Mutations in a minibinder against a DUF1858 domain-containing protein

The target was a DUF1858 domain-containing protein from Bacteroidota.

Target sequence: MKPEINRQILVEDLIRDYPFAGRFLSDRGLQCIICGEPVWGTLEELALDKNYTEQQISELISALNQAAAVS

Starting binder sequence: SEIERLLREIDSDDPVVQIYKERLLRYSREVSDEFYEEMVDVLRDVIRFYRSGSEGDAFRVMEKLRRLRVEAREDPEYMKAFNQLYRIFRRLAQ

Co-folded model of the target and the binder:
Amino acid sequence: MKPEINRQILVEDLIRDYPFAGRFLSDRGLQCIICGEPVWGTLEELALDKNYTEQQISELISALNQAAAVS
Amino acid sequence: SEIERLLREIDSDDPVVQIYKERLLRYSREVSDEFYEEMVDVLRDVIRFYRSGSEGDAFRVMEKLRRLRVEAREDPEYMKAFNQLYRIFRRLAQ
Repeated sequence: MKPEINRQILVEDLIRDYPFAGRFLSDRGLQCIICGEPVWGTLEELALDKNYTEQQISELISALNQAAAVS
Repeated sequence: SEIERLLREIDSDDPVVQIYKERLLRYSREVSDEFYEEMVDVLRDVIRFYRSGSEGDAFRVMEKLRRLRVEAREDPEYMKAFNQLYRIFRRLAQ
């Protein structure tokens, strides 16, 4: 039913299917909305635009999955 | 080329923006003259947004990008060029 949270998840699918994710990403400096619309592209692309390292992206994915398991 | 000249007006020293510029130049050689002209029109609005920083200019760019995306999705080569143009805008809008 819900897509897997991995590097390739589309940002729009992530925030649609995981309601906590928009705030979660925003708290970490990853603004998911531009001009009233979810950013086009993958989570990895968004993180790279904010200069996340490969390690930081791995940690972000892990943290999102942990948060998804609790909610 | 017109895109090359316009891209110089975005004088950001951000290395990510430079990568997107280089890819846009490369991929823009593979699109029709019509699509190229549409990208030029959008890029002019991106430059206006870059200079002003205004939300209104950003909305104008986004409106044009929505229409261009519909055209681009029919051809993988056009989509490659379109994505670089969008990524420049997205990075500048962060």

All structures and effects on binding were predicted rather than measured, and are best read as plausible estimates.

Round 1 tested R69F in binder helix 4, where the arginine lay against target Trp40. Predicted binding was reduced, and the starting design remained the baseline. The variant could not be placed reliably, suggesting that a flexible, charged side chain suited this position better than a rigid ring.

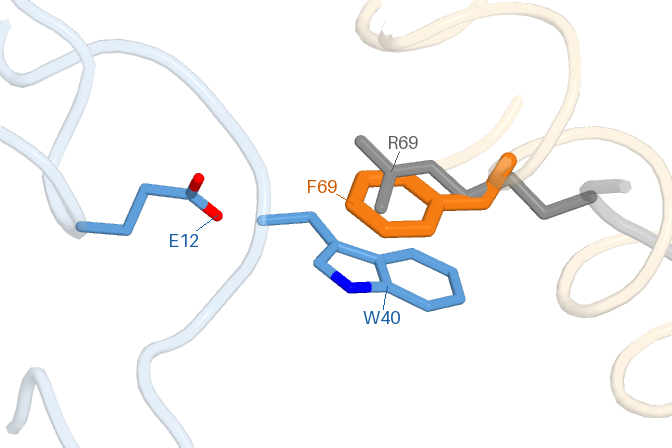
R69F near target Glu12 and Trp40, with the old side chain gray, the new one orange and target residues blue. Dashes in these pictures mark polar contacts in a single prediction; a bond that most other predictions lack is treated as absent in the text.

Round 2 combined F59M/R69D/R87E. Binder Phe59 had touched target Cys35, Arg69 target Trp40, and Arg87 had formed a salt bridge with target Glu45. The set was predicted to impair binding greatly. No dependable pose emerged, perhaps because the acidic target surface repelled the new carboxylates.

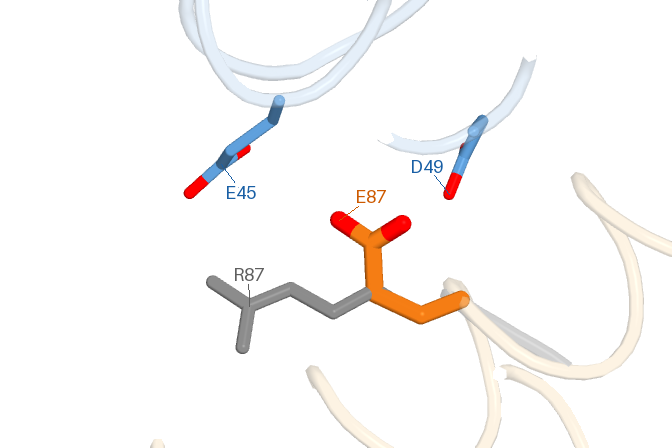
R87E overlaid on the baseline pose, with target Glu45 and Asp49.

Round 3 introduced R87Y in helix 5, replacing the same partner of target Glu45. Predicted binding was greatly improved, and this became the baseline. Tyr87 hydrogen-bonded to the target Trp40 backbone and packed against target Trp40, Glu45, Leu46 and Asp49. The binder shifted, bringing its Ile19 and Tyr20 onto target Leu48 while giving up some contacts elsewhere. A ring offering both broad packing and a hydrogen bond apparently outweighed the salt bridge.

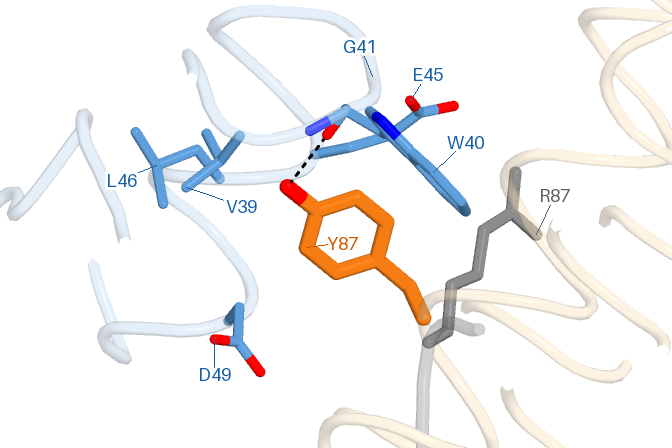
R87Y with target Val39, Trp40, Gly41, Glu45, Leu46 and Asp49.

In round 4, I19Y/L65I/Q84H changed residues that respectively touched target Leu48, grazed target Trp40 and hydrogen-bonded to target Glu45. Predicted binding fell sharply, with no reliable placement. Crowding by the tyrosine or loss of the glutamine's hydrogen bond may have contributed.

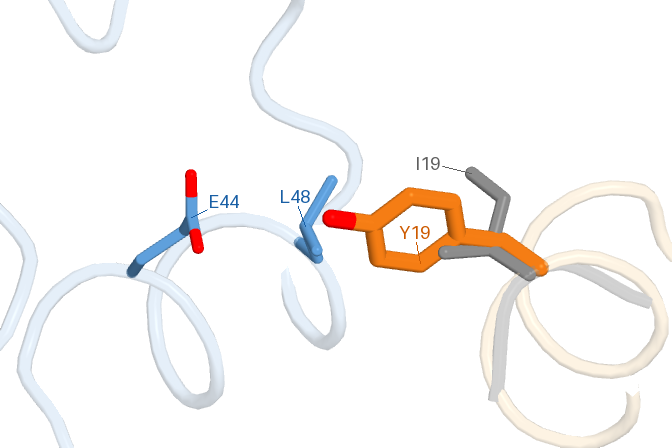
I19Y overlaid on the baseline pose, with target Glu44 and Leu48.

Round 5 made E55F at a helix 4 position with no persistent target contact. Predicted binding was greatly reduced. Phe55 did not engage the target either, so the contacts left the loss unexplained.

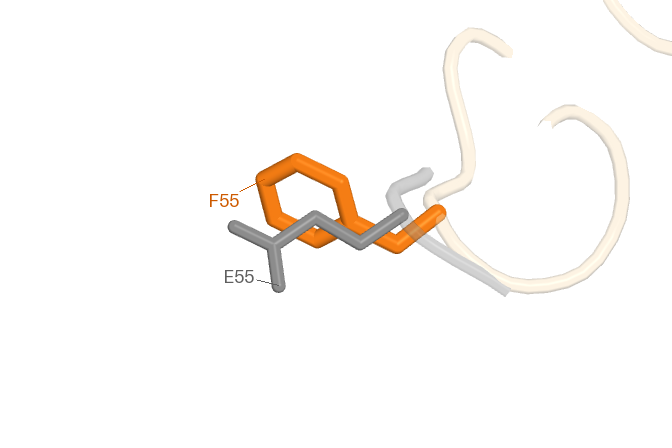
E55F, with no target residue close enough to draw.

Round 6 tried V42T in binder helix 3, also off the interface. Predicted binding was essentially unchanged, and the mutation was not kept. The threonine likewise made no lasting target contact, and its valine-like shape was probably easy to accommodate.

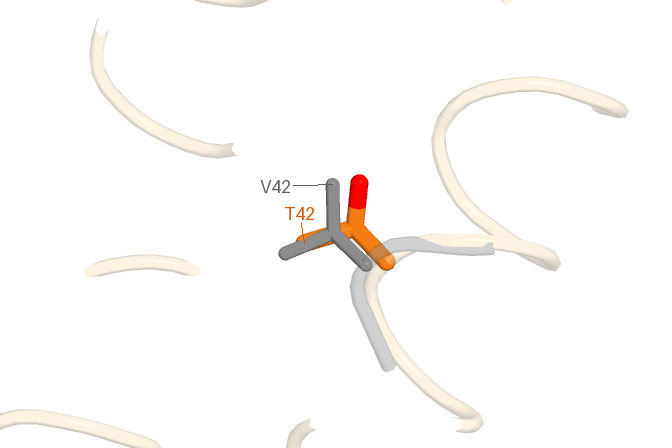
V42T, with no target residue in range.

Round 7 paired L65K/R69D. Leu65 had only brushed target Trp40, whereas Arg69 now both lay against it and formed a salt bridge with target Glu12. The pair was predicted to impair binding severely and gave no trustworthy pose. Aspartate may have turned attraction into repulsion, while lysine put a charge at a nonpolar position.

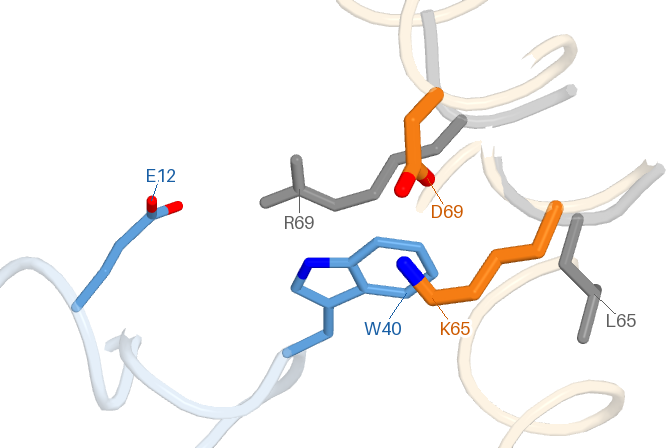
L65K/R69D overlaid on the baseline pose, with target Glu12 and Trp40.

Round 8 tested L65V alone, at the same glancing contact with target Trp40. Predicted binding was reduced. Val65 packed against the tryptophan, but binder Tyr87 ceased to do so, suggesting that a more valuable contact had been traded away.

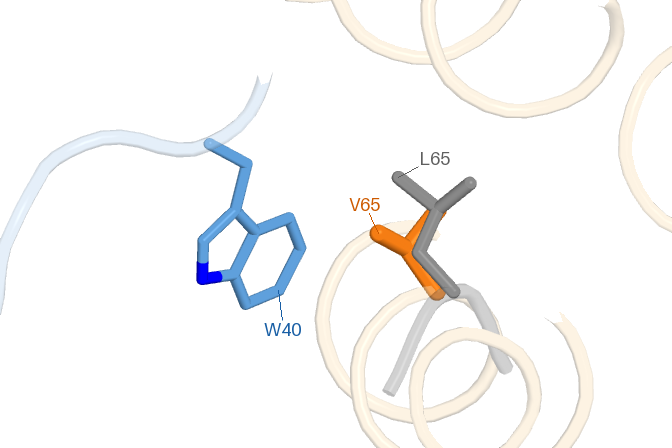
L65V beside target Trp40.

In round 9, V16M replaced a helix 2 valine resting on target Leu48. Predicted binding dropped steeply, and the binder's placement became uncertain. The longer methionine may not have fitted the available space.

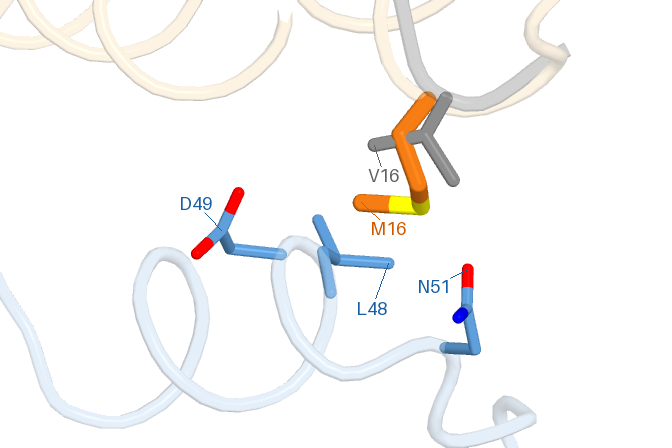
V16M overlaid on the baseline pose, with target Leu48, Asp49 and Asn51.

Round 10 combined R66Q/V70A/N83H. Arg66 had lain against target Trp40, Val70 had no regular target partner, and Asn83 had skimmed target Leu10, Gly41, Thr42 and Glu45. Predicted binding was improved, and all three entered the baseline. Gln66 kept the tryptophan contact and Ala70 made none, while His83 packed against target Trp40, Gly41 and Glu45 and hydrogen-bonded to that glycine's backbone. The closer fit of the imidazole ring offered one explanation, although no mutation was tested alone.

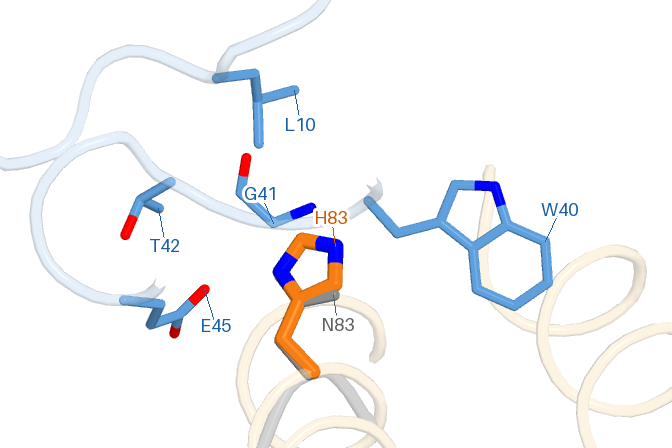
N83H with target Leu10, Trp40, Gly41, Thr42 and Glu45.

Round 11 tested V42I/D75N/H83N/Y87R. Binder Val42 and Asp75 were outside the interface, while His83 and Tyr87 both pressed against target Trp40 and Glu45. Predicted binding was greatly reduced. Asn83 made only light contacts. Arg87 kept the hydrogen bond to the target Trp40 backbone and formed a salt bridge with target Asp49, but lacked the packing against target Trp40 and Leu46. As in round 3, charge pairing seemed a poor substitute for ring packing.

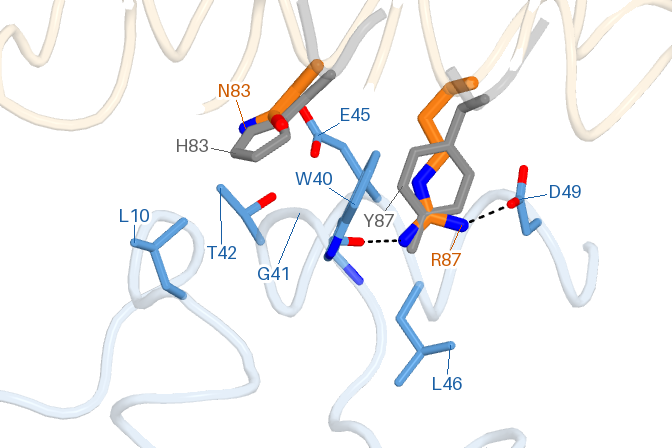
H83N/Y87R with target Leu10, Trp40, Gly41, Thr42, Glu45, Leu46 and Asp49.

Round 12 introduced Y20M/R23W/F82W/Y86F. Tyr20 had hydrogen-bonded to the target backbone at Glu45 and Asp49 and touched target Leu48. Arg23 had paired with target Glu44, and Phe82 and Tyr86 had contacted target Trp40. The combination was predicted to impair binding strongly, leaving no credible pose. Lost polar contacts and the bulk of two tryptophans were both possible causes.

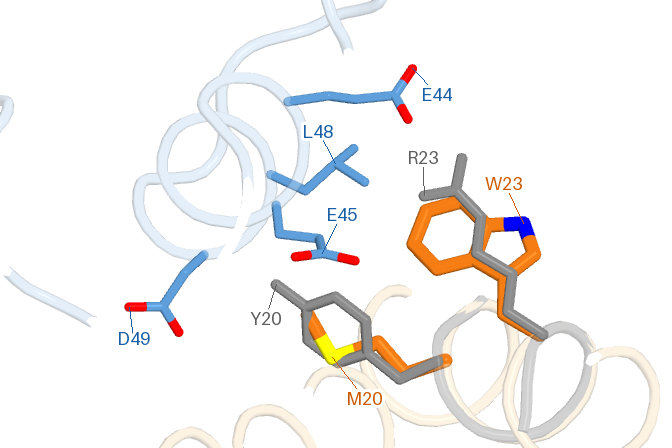
Y20M/R23W overlaid on the baseline pose, with target Glu44, Glu45, Leu48 and Asp49.

In round 13, Y20K/Y86W/Y87H/R91T replaced the backbone-binding Tyr20, two tyrosines against target Trp40, and Arg91, which hydrogen-bonded to target Asn51 and the target Asp49 backbone. Predicted binding was much reduced. No well-defined complex resulted, plausibly because several parts of the interface were disturbed at once.

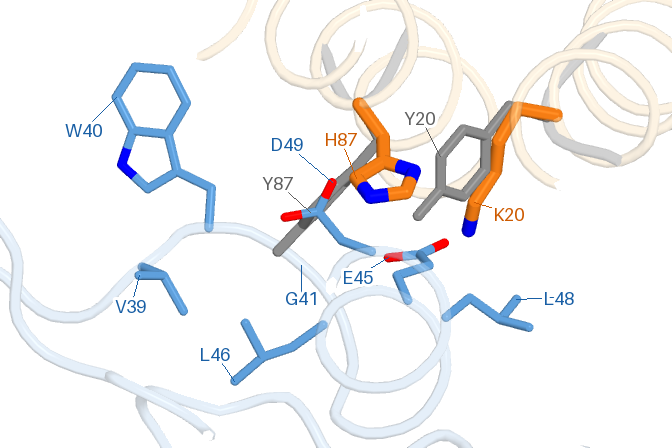
Y20K/Y87H overlaid on the baseline pose, with target residues including Trp40, Glu45, Leu48 and Asp49.

Round 14 tried Y86S/R91Q, again altering the partners of target Trp40 and of target Asp49 and Asn51. Predicted binding fell markedly, without a reliable pose. Serine probably left the tryptophan less covered, and glutamine lacked arginine's reach and charge, but their effects could not be separated.

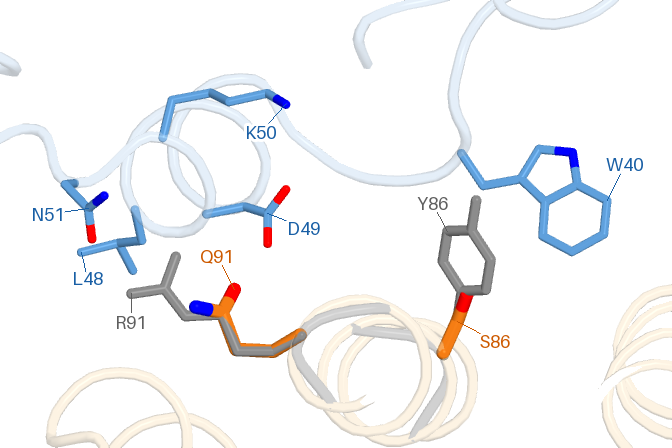
Y86S/R91Q overlaid on the baseline pose, with target Trp40, Leu48, Asp49, Lys50 and Asn51.

Round 15 paired F82V/L92A in helix 5, where Phe82 touched target Trp40 and Leu92 had no stable target contact. The pair was predicted to improve binding and was carried forward. Val82 still reached the tryptophan, binder Leu65 now packed against it, and Arg91 gained a salt bridge with target Asp49, although binder Tyr20, His83 and Gln94 each lost some contact. The smaller side chains may have let the helices settle differently around the tryptophan.

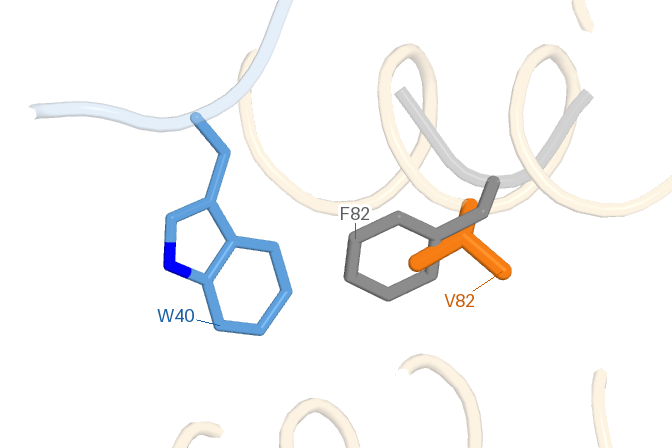
F82V beside target Trp40.

Round 16 tested Q66L/H83L/Y86H/Q94V. The first three residues had contacted target Trp40, with His83 also meeting target Gly41, while Gln94 had no consistent partner. Predicted binding was greatly reduced, and the binder could not be docked with confidence. Reshaping so much of the tryptophan's surroundings may have spoiled the fit.

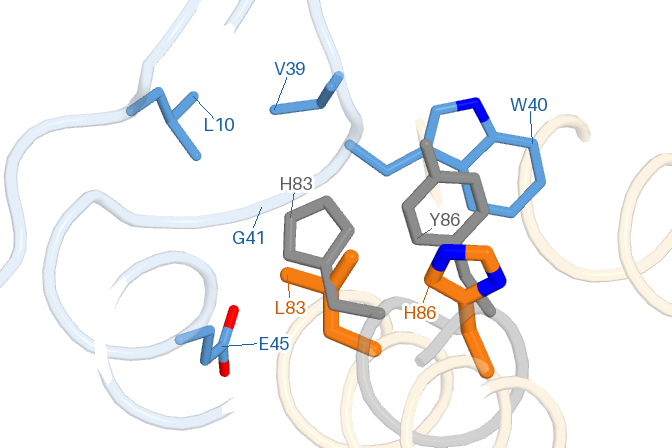
H83L/Y86H with target Leu10, Val39, Trp40, Gly41 and Glu45.

Round 17 combined Y20F/V42T/E55F/Q66R. Tyr20 had hydrogen-bonded to the target backbone at Glu45 and Asp49, Gln66 had touched target Trp40, and binder Val42 and Glu55 lay off the interface. Predicted binding was improved, and the set became the baseline. Phe20 packed against target Glu45, Arg66 kept the tryptophan contact, and the other two stayed clear of the target. The Tyr20 hydroxyl thus appeared dispensable, and a more positive net charge may have suited the acidic site. However, E55F alone had been strongly unfavorable in an earlier background, a difference the contacts did not explain.

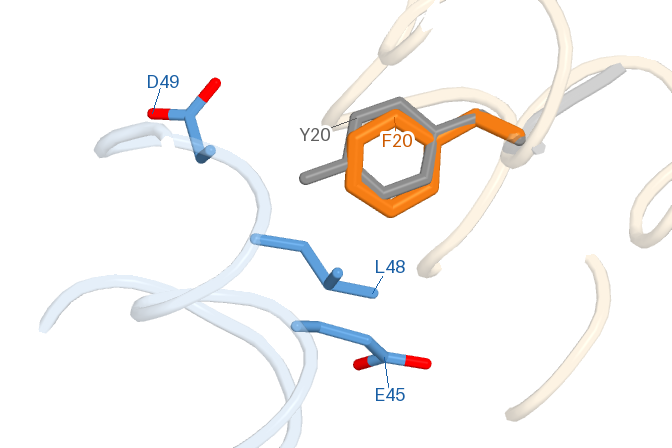
Y20F with target Glu45, Leu48 and Asp49.

The round 17 design was the best overall, with predicted binding greatly improved over the start. It carried Y20F/V42T/E55F/V70A/F82V/N83H/R87Y/L92A, position 66 having returned to arginine.

Final binder sequence: SEIERLLREIDSDDPVVQIFKERLLRYSREVSDEFYEEMVDTLRDVIRFYRSGSFGDAFRVMEKLRRLRAEAREDPEYMKAVHQLYYIFRRAAQ

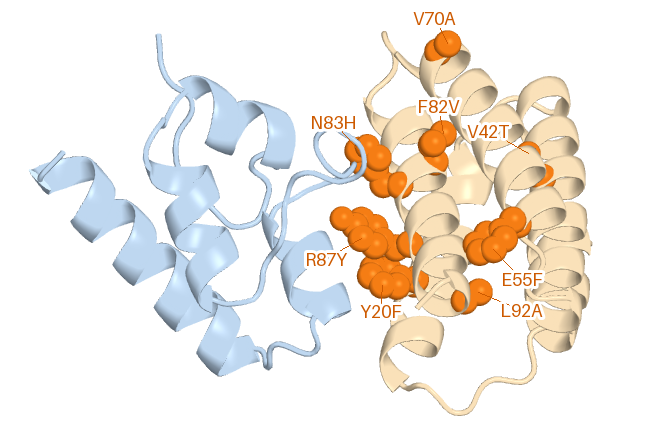
The final complex, with the target pale blue, the binder pale orange and side chains that differ from the start as orange spheres.

Overall, the predictions favored a binder that surrounded target Trp40. The clearest preference was for tyrosine at binder position 87, combining ring packing with a backbone hydrogen bond. The rings of His83 and Tyr86, the compact Val82, the nonpolar Met62 and Leu65, and the long side chains of Arg66 and Arg69 completed the enclosure. Along the neighboring target helix, the favored design placed nonpolar Ile19 and Phe20 against target Leu48 and Glu45, a hydrogen-bonding Gln84 at target Glu45, and positively charged Arg23 and Arg91 opposite target Glu44 and Asp49. Single mutations argued against methionine at binder position 16, valine at 65 and phenylalanine at 69. Acidic residues at 69 or 87 and replacements of Tyr86 or Arg91 were also disfavored, although these were tested only alongside other mutations.